The starting design was an antibody Fv set against a largely helical face of the core-binding domain of the XerD-like tyrosine recombinase from Streptococcus mutans serotype c.

Target: MITFISKFLASKSLTLNSQKSYLYDLQQFAEIIGEEVTPNKLKLYEQSLADLKVSAKKRKISAVNQFLFFLY

Starting design: VH: QVQLVQSGAEVKKPGSSVKVSCKASGGTFSDYVFSWVRQAPGQGLEYLGYIRPIYGTTRYNQKFKGRVTITADKSTSTAYMELSSLRSEDTAVYYCARIEKNEKEESYFFYWGQGTMVTVSS VL: DVVMTQSPLSLPVTLGQPASISCRSSQSFQGLILVYQQYWFQQRPGQSPRRLIYKVSNRASGVPDRFSGSGSGTDFTLKISRVEAEDVGVYYCMQLFLPILTFGQGTKLEIK

The predicted pose of the binder on its target:
């Protein structure tokens, strides 16, 4: 999973700040998920976001959404 | 034009195995996901598993406890599903489906084979 | 594991009348709309399944506008505004959790 993050970012036309934000969010996601995406691991990821502000949660979910659609 | 052509109907005895083929034409075979779904007579659709030929990765429905093996042959653009230790309840039409990403819709197209009837009887 | 539950399982309808089919998913993840995609499929007698609705409410190419999908979270609905004879078949709610498919039990639509 982690090995595909750079390929994903290269596929998008992003500002430097957006690339840094995506990279940070997707690295955190990959650390929680590991090798295989499962519904149970996605629940763990969702729980890890519970105390975040709505805007930060939306940003992280948007990054994960785009990345997983890229992978599959 | 995308076409998935499956092997012909089979009659099998309990305890034996069956291997159904699904030959794909159109597009680059290794770029897609190939899924297998079955439908017992008068029943709904039941997922068996998938293969991604580009990575050789598979995942199976745990209901079958290792009785299902899904493979692909890139040189012939053919996916295979093998079901072992057959039982009468495995009597069904077996479909292959090619799942193709649609970037514009941000969704997937589904291309289905014609189905293969497998009958398991004594 | 994800379970998709449809209601009703049998739906006799008079020609020209509306029809409605409900579907409930046992799981959702708010905001992962590209990862957890909801579909409706039609299977006419003797045929392979056909994609009707993708991403909750979008009609697939060639699907008449009398078909509509709606829903959010875990609850989804397929409606047919005026049932025609060609609509006979089985309708499946399906959730794609990339790349795993989960089907509802199916709803058999018949003309009475």
């Amino acid at each position: 999973m982690i090995t595909f993050i750079s390929k994903f970012l290269a596929s998008k036309s992003l500002t430097l700040n957006s690339q840094k934000s995506y990279l940070y969010d997707l690295q955190q996601f990959a650390e929680i998920i590991g090798e295989e995406v499962t519904p149970n691991k996605l629940k763990l990821y969702e729980q890890s976001l519970a105390d975040l502000k709505v805007s930060a949660k939306k940003r992280k979910i948007s990054a994960v959404n785009q990345f997983l659609f890229f992978l599959y | 034009q995308v076409q998935l052509v499956q092997s012909g109907a089979e009659v099998k005895k309990p305890g034996s195995s069956v291997k159904v083929s699904c030959k794909a034409s159109g597009g680059t075979f290794s770029d897609y996901v190939f899924s297998w779904v079955r439908q017992a007579p008068g029943q709904g659709l039941e997922y068996l598993g998938y293969i991604r030929p580009i990575y050789g990765t598979t995942r199976y429905n745990q209901k079958f406890k290792g009785r299902v093996t899904i493979t692909a042959d890139k040189s012939t653009s053919t996916a295979y599903m093998e079901l072992s230790s057959l039982r009468s309840e495995d009597t069904a039409v077996y479909y292959c489906a090619r799942i193709e990403k649609n970037e514009k819709e941000e969704s997937y197209f589904f291309y289905w084979g014609q189905g293969t009837m497998v009958t398991v009887s004594s | 594991d994800v379970v998709m539950t449809q209601s009703p399982l049998s739906l006799p309808v008079t020609l020209g009348q509306p029809a409605s089919i409900s579907c409930r998913s046992s799981q959702s993840f708010q905001g992962l709309i590209l990862v957890y995609q909801q579909y409706w499929f039609q299977q006419r007698p003797g045929q392979s399944p056909r994609r009707l609705i993708y991403k909750v409410s979008n009609r697939a190419s060639g699907v008449p506008d009398r078909f509509s999908g709606s829903g959010s979270g875990t609850d989804f609905t397929l409606k047919i505004s005026r049932v025609e004879a060609e609509d006979v078949g089985v309708y499946y709610c399906m959730q794609l959790f990339l790349p795993i498919l989960t089907f509802g039990q199916g709803t058999k639509l018949e003309i009475k």

All structures and binding outcomes here were computed, not measured. HC and LC mark the binder's heavy and light chains, each numbered sequentially; residues without a chain label belong to the target.

In CDR-L1, LC F29, LC L32 and their neighbors covered a hydrophobic patch formed by L42, I61, V64 and L68, while the loop's backbone hydrogen-bonded to N65. CDR-L3 lay against P39 and Y72, among others, and CDR-H3 surrounded F69. HC R52 and HC K101 bonded to the target's C-terminal backbone, and HC R59 formed a salt bridge with E36. This design was the first reference, the running best on which each variant was built and against which it was judged.

## Variant 1: HC 104 and 106

In the HC K104E and HC E106L variant, the predicted interaction with the target was preserved, and the reference stayed. HC 104 had no stable contact with either charge. Leucine at HC 106 rested on F69 as glutamate had, suggesting that this contact did not need an acid.

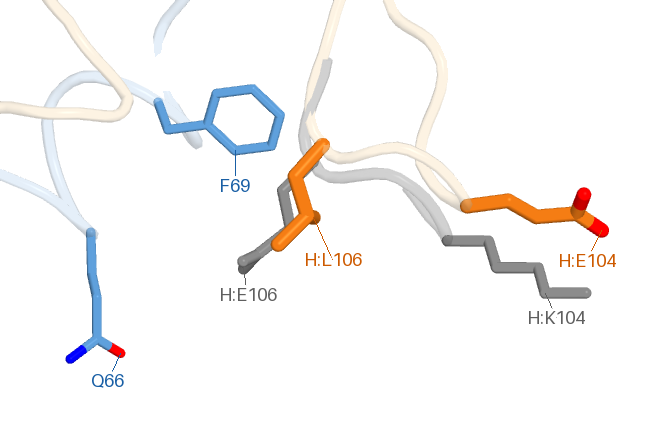
HC E106L and HC K104E near Q66 and F69, with old side chains in gray, new ones in orange and target residues in blue. Only one of the repeated predictions is pictured each time, with dashes for its possible hydrogen bonds; the text counts only contacts that most of the models share.

## Variant 2: LC 32 and 99

For LC L32M with LC P99L, the computed change in binding was an increase, and both mutations entered the reference. Methionine kept I61, V64 and N65 but left L42, while leucine took over proline's contact with Y72. A flexible methionine or a larger leucine may have fitted these mostly nonpolar surfaces better, but neither was tested alone.

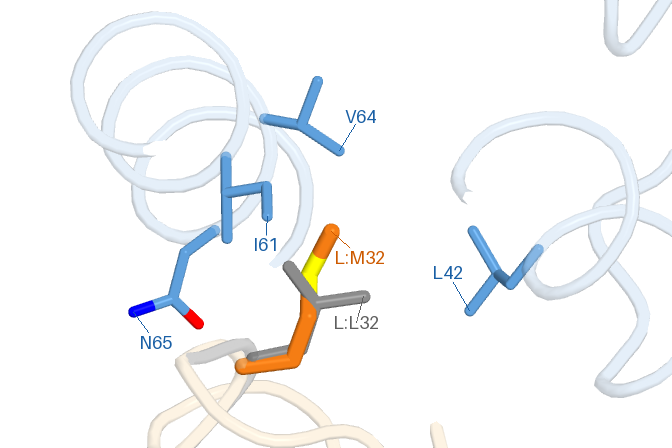
LC L32M beside L42, I61, V64 and N65.

## Variant 3: HC 107 and LC 29

With HC S107W and LC F29I, the binder was expected to bind far less avidly, and the pair was dropped. Tryptophan pressed on F69, which serine had only grazed, and isoleucine met P39 and L42 instead of E46. The binder shifted, and HC K101 lost its hold on F69, possibly crowded out by the large indole.

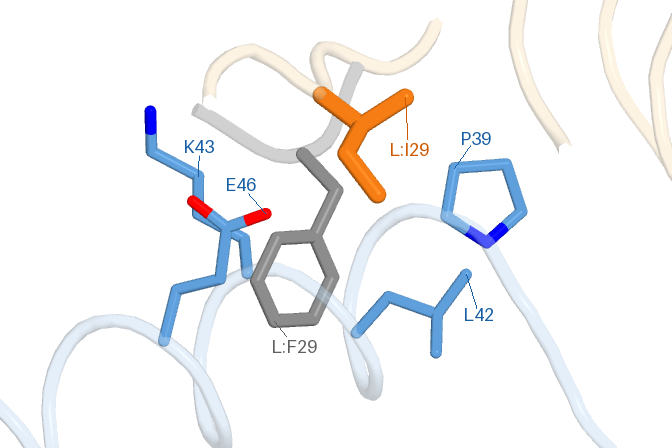
LC F29I near P39, L42, K43 and E46, with the old binder laid onto the new pose.

## Variant 4: LC 29 and 30

According to the structural model, LC F29H with LC Q30I left binding essentially unaffected, so neither was kept. Histidine gave up the phenylalanine's contact with E46, and isoleucine lost a faint one with I61. Those contacts apparently mattered little here, or a new one between LC V35 and N65 offset them.

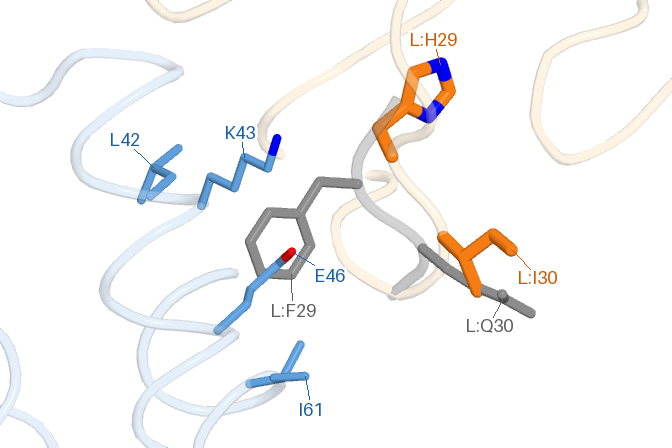
LC F29H and LC Q30I with L42, K43, E46 and I61.

## Variant 5: HC 106 and 109

In the HC E106K and HC F109E variant, the modelled interaction was maintained, leaving the reference unchanged. Lysine still lay against F69 despite the charge reversal, probably through its methylene groups. HC 109 made no lasting contact before or after.

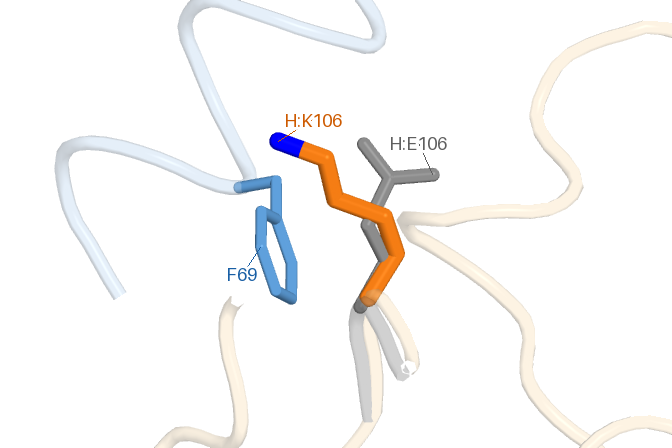
HC E106K beside F69.

## Variant 6: LC 33 and 34

For LC I33L with LC L34Y, the prediction was a probable decrease in binding, and the reference stood. The new leucine reached L42, E46, I61 and V64, whereas isoleucine had only brushed N65. Tyrosine kept the backbone bond to N65 but lost F69, as did HC E106. Uncovering that aromatic ring may have outweighed the gains.

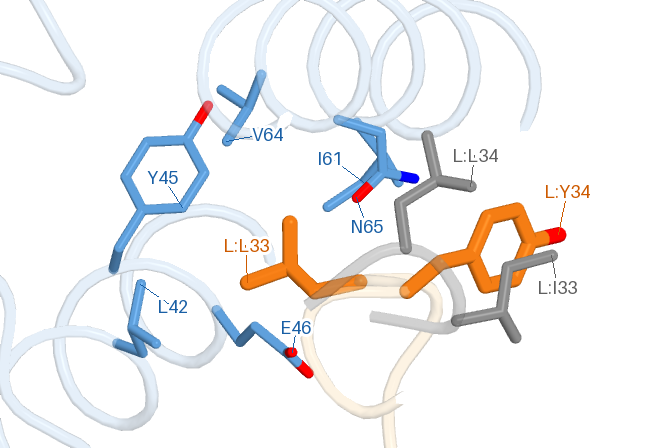
LC I33L and LC L34Y near L42, E46, I61, V64 and N65, with the old binder laid onto the new pose.

## Variant 7: HC 101 and LC 35

With HC K101L and LC V35L, the binder was predicted to bind much as before, and neither was retained. Lacking an amine, leucine at HC 101 lost the bonds to the backbone of F69 and F70. Compensation seemed likely: LC L35 reached F69 as well as L68, and HC Y50 and HC R52 found new backbone partners.

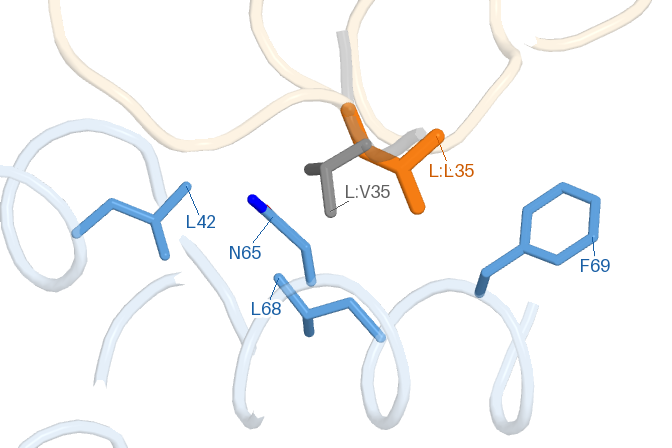
LC V35L among L42, N65, L68 and F69.

## Variant 8: HC 109 and LC 29

In the model, HC F109D with LC F29E decreased binding, and the pair was discarded. Neither acid made steady contact. The pose moved, separating LC M32 from I61 and breaking the bond between LC L34 and N65. Repulsion between LC E29 and E46, which phenylalanine had touched, was a plausible but unisolated cause.

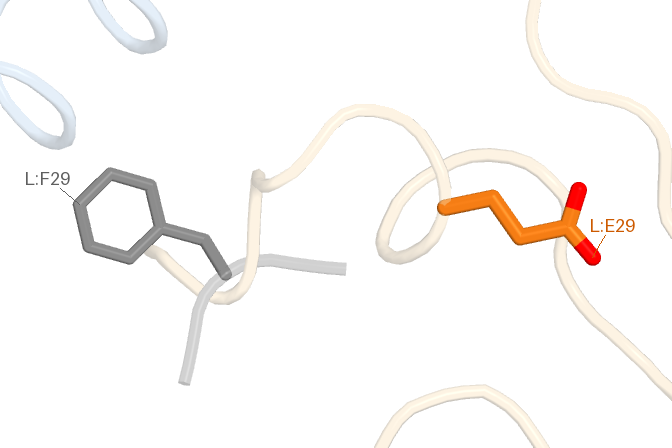
LC F29E, with the old binder laid onto the new pose and no target residue close enough to draw.

## Variant 9: HC 104 and LC 33

In the HC K104E and LC I33P variant, the predicted interaction was strengthened, making this the reference. HC 104 still had no stable contact, and proline skimmed N65 as isoleucine had, so contacts did not explain the gain. HC K104E had earlier belonged to a neutral pair, which hinted at an effect of proline on loop shape without proving it.

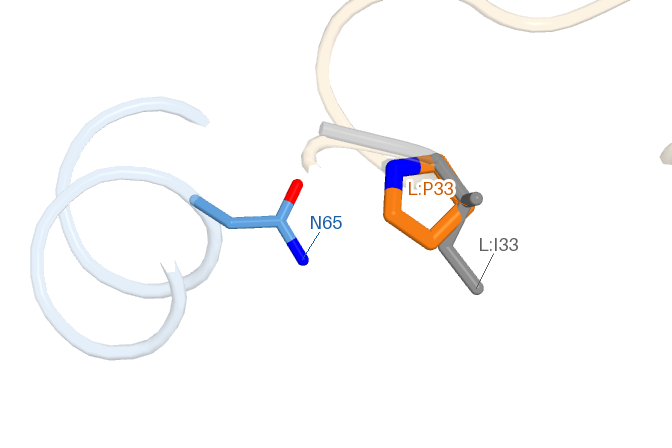
LC I33P beside N65.

## Variant 10: HC 52 and 106

For HC R52M with HC E106Y, computed binding fell, and neither was carried forward. Methionine could not replace arginine's hydrogen bond to the L71 backbone, while tyrosine simply maintained contact with F69. Elsewhere, HC Y55 left F4 and HC Y108 no longer rested on Y72; these aromatic losses may have contributed.

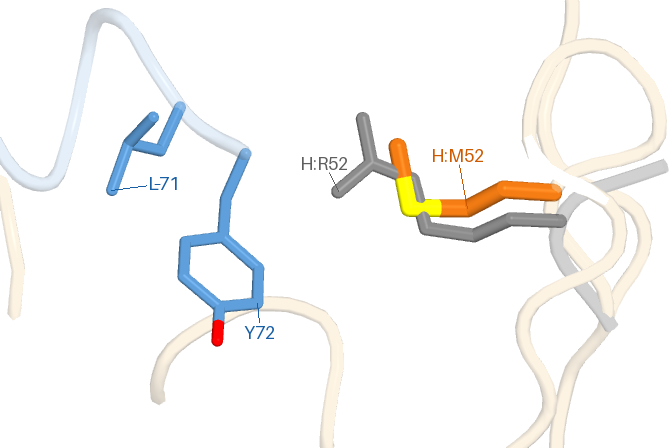
HC R52M near L71 and Y72.

## Variant 11: HC 52 and LC 97

With HC R52H and LC F97S, the binder was expected to hold the target about as well, and the reference remained. Histidine lost the L71 bond, and serine gave up T38, P39 and L42. New hydrogen bonds, from HC R59 to V37 and Y72 and from LC Q27 to K43, may have compensated. Neither original side chain appeared indispensable.

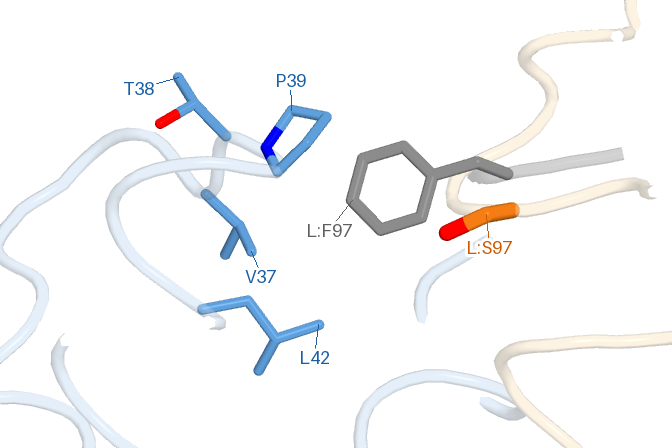
LC F97S with V37, T38, P39 and L42.

## Variant 12: LC 33 and 97

According to the model, LC P33G with LC F97T increased binding slightly, and both joined the reference. Glycine remained marginal at N65, and threonine only grazed P39. However, the LC G31 backbone now bonded to N65, LC L98 reached T38, and HC R59 traded its E36 salt bridge for a bond to the V37 backbone. The smaller residues perhaps let their neighbors settle closer.

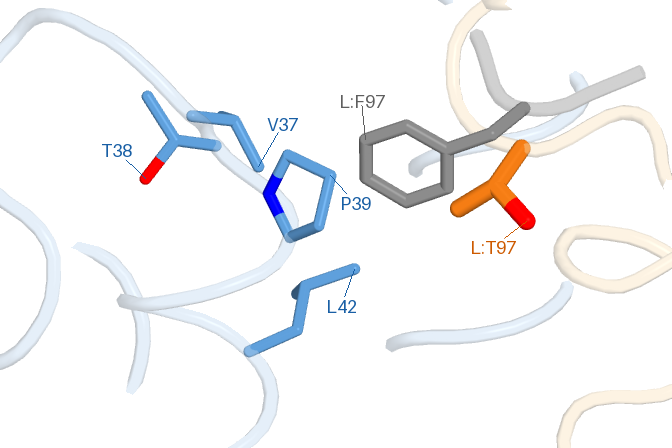
LC F97T with V37, T38, P39 and L42.

## Variant 13: LC 29 and 34

In the LC F29Q and LC L34H variant, the modelled interaction was weakened, so the reference stayed. LC F29 had by now covered L42, Y45, E46 and I61, and glutamine held none of them. Histidine kept N65 and F69 but lost Q66, and the bond from LC G31 to N65 disappeared. Two more polar side chains may have suited this largely hydrophobic face poorly.

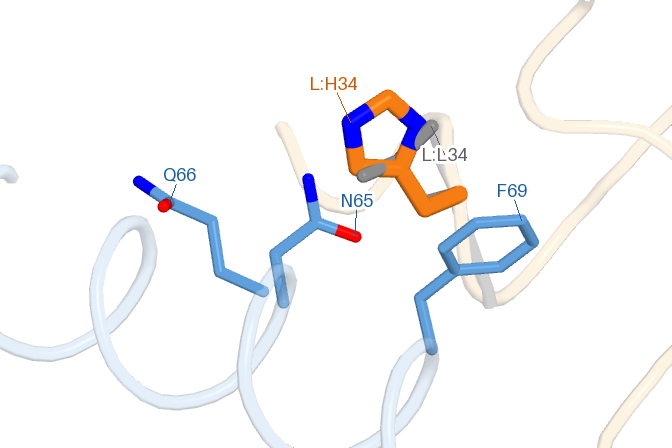
LC L34H beside N65, Q66 and F69.

## Variant 14: LC 29 and 30

For LC F29L with LC Q30E, no appreciable change in binding was predicted, and neither was adopted. Both new side chains lacked steady contacts, but LC M32 spread onto L42, Y45 and E46. Methionine seemed able to cover much of what the ring had vacated.

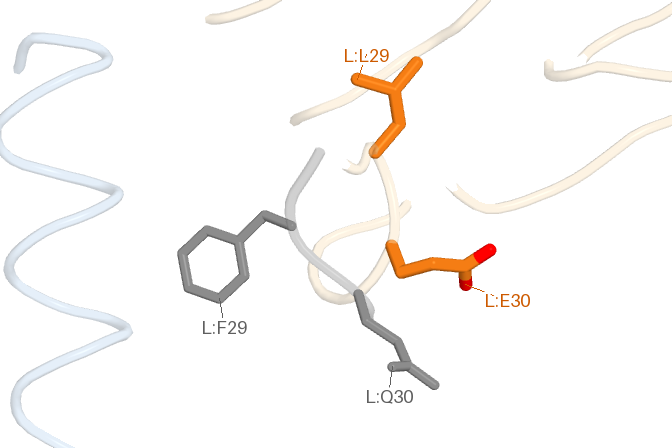
LC F29L and LC Q30E, with the old binder laid onto the new pose and no target residue close enough to draw.

## Variant 15: HC 106 and LC 27

With HC E106F and LC Q27Y, the binder was expected to bind about as before, and the reference held. Phenylalanine lay on F69, like every residue tried at HC 106. Tyrosine leaned on K43 and hydrogen-bonded to E46, where glutamine had only brushed P39 and K43, yet the added contacts brought no evident advantage.

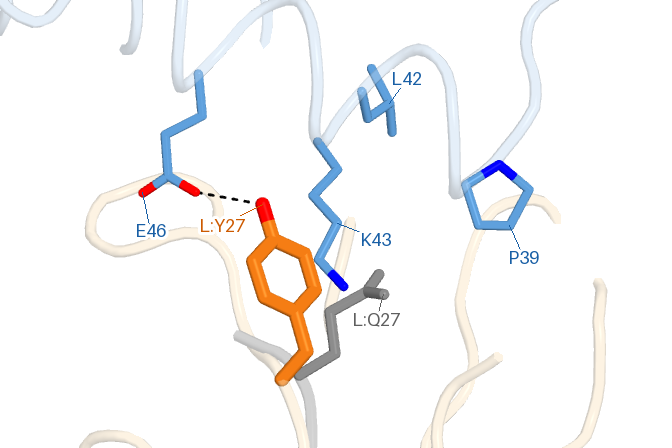
LC Q27Y near P39, L42, K43 and E46.

## Variant 16: LC 29 and 31

In the model, LC F29Q with LC G31S decreased binding slightly, and the pair was set aside. Glutamine again lost the ring's contacts, while serine bonded to E46 in place of glycine's backbone bond to N65. LC M32 reached Y45 and E46, perhaps limiting the cost.

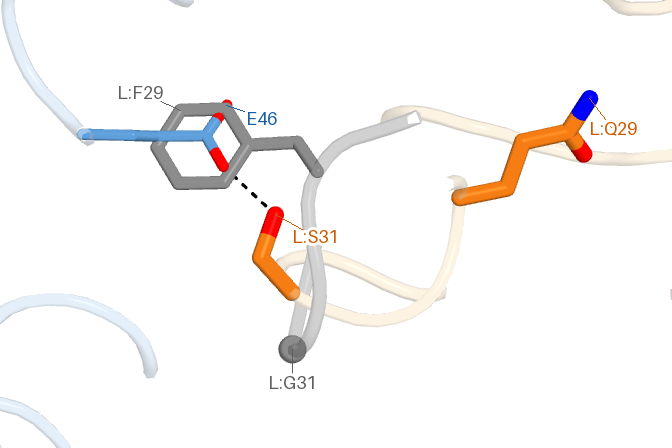
LC F29Q and LC G31S near E46, with the old binder laid onto the new pose.

## The resulting design and the target's preferences

The best design was variant 12, carrying HC K104E, LC L32M, LC I33G (by way of proline), LC F97T and LC P99L. It was predicted to bind far better than the start, with a confidently modelled interface.

Final design: VH: QVQLVQSGAEVKKPGSSVKVSCKASGGTFSDYVFSWVRQAPGQGLEYLGYIRPIYGTTRYNQKFKGRVTITADKSTSTAYMELSSLRSEDTAVYYCARIEKNEEEESYFFYWGQGTMVTVSS VL: DVVMTQSPLSLPVTLGQPASISCRSSQSFQGMGLVYQQYWFQQRPGQSPRRLIYKVSNRASGVPDRFSGSGSGTDFTLKISRVEAEDVGVYYCMQLTLLILTFGQGTKLEIK

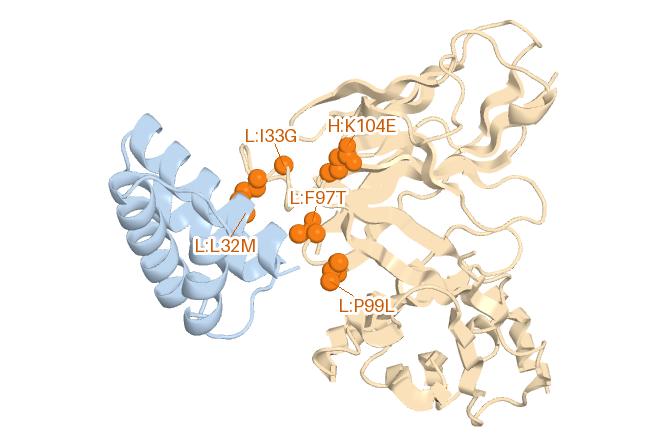
The final complex, with the target in pale blue, the binder in pale orange and side chains that differ from the start as orange spheres.

The predictions favored hydrophobic cover from LC F29, LC M32, LC L34, LC V35 and LC Y36 over the face bearing L42, I61, V64, L68 and F69, with CDR-L1 backbone bonds to N65. Leucines at LC 98 and 99 covered Y72, the former also reaching the stretch around P39. HC Y108 lay against F69 and Y72, while HC R52, HC R59 and HC K101 donated hydrogen bonds to the target backbone, although HC R52 and HC K101 were replaceable when other bonds formed. Small residues suited LC 33 and 97, and HC 106 accepted charged and nonpolar side chains alike.

The predictions disfavored pairs that put glutamate or glutamine at LC 29, replaced LC L34 with a polar aromatic residue, or combined tryptophan at HC 107 with isoleucine at LC 29. Methionine at HC 52 with tyrosine at HC 106 also fared poorly. Because every mutation came with a partner, these preferences applied most securely to combinations, and the favored ones kept the pose while holding N65 and covering F69.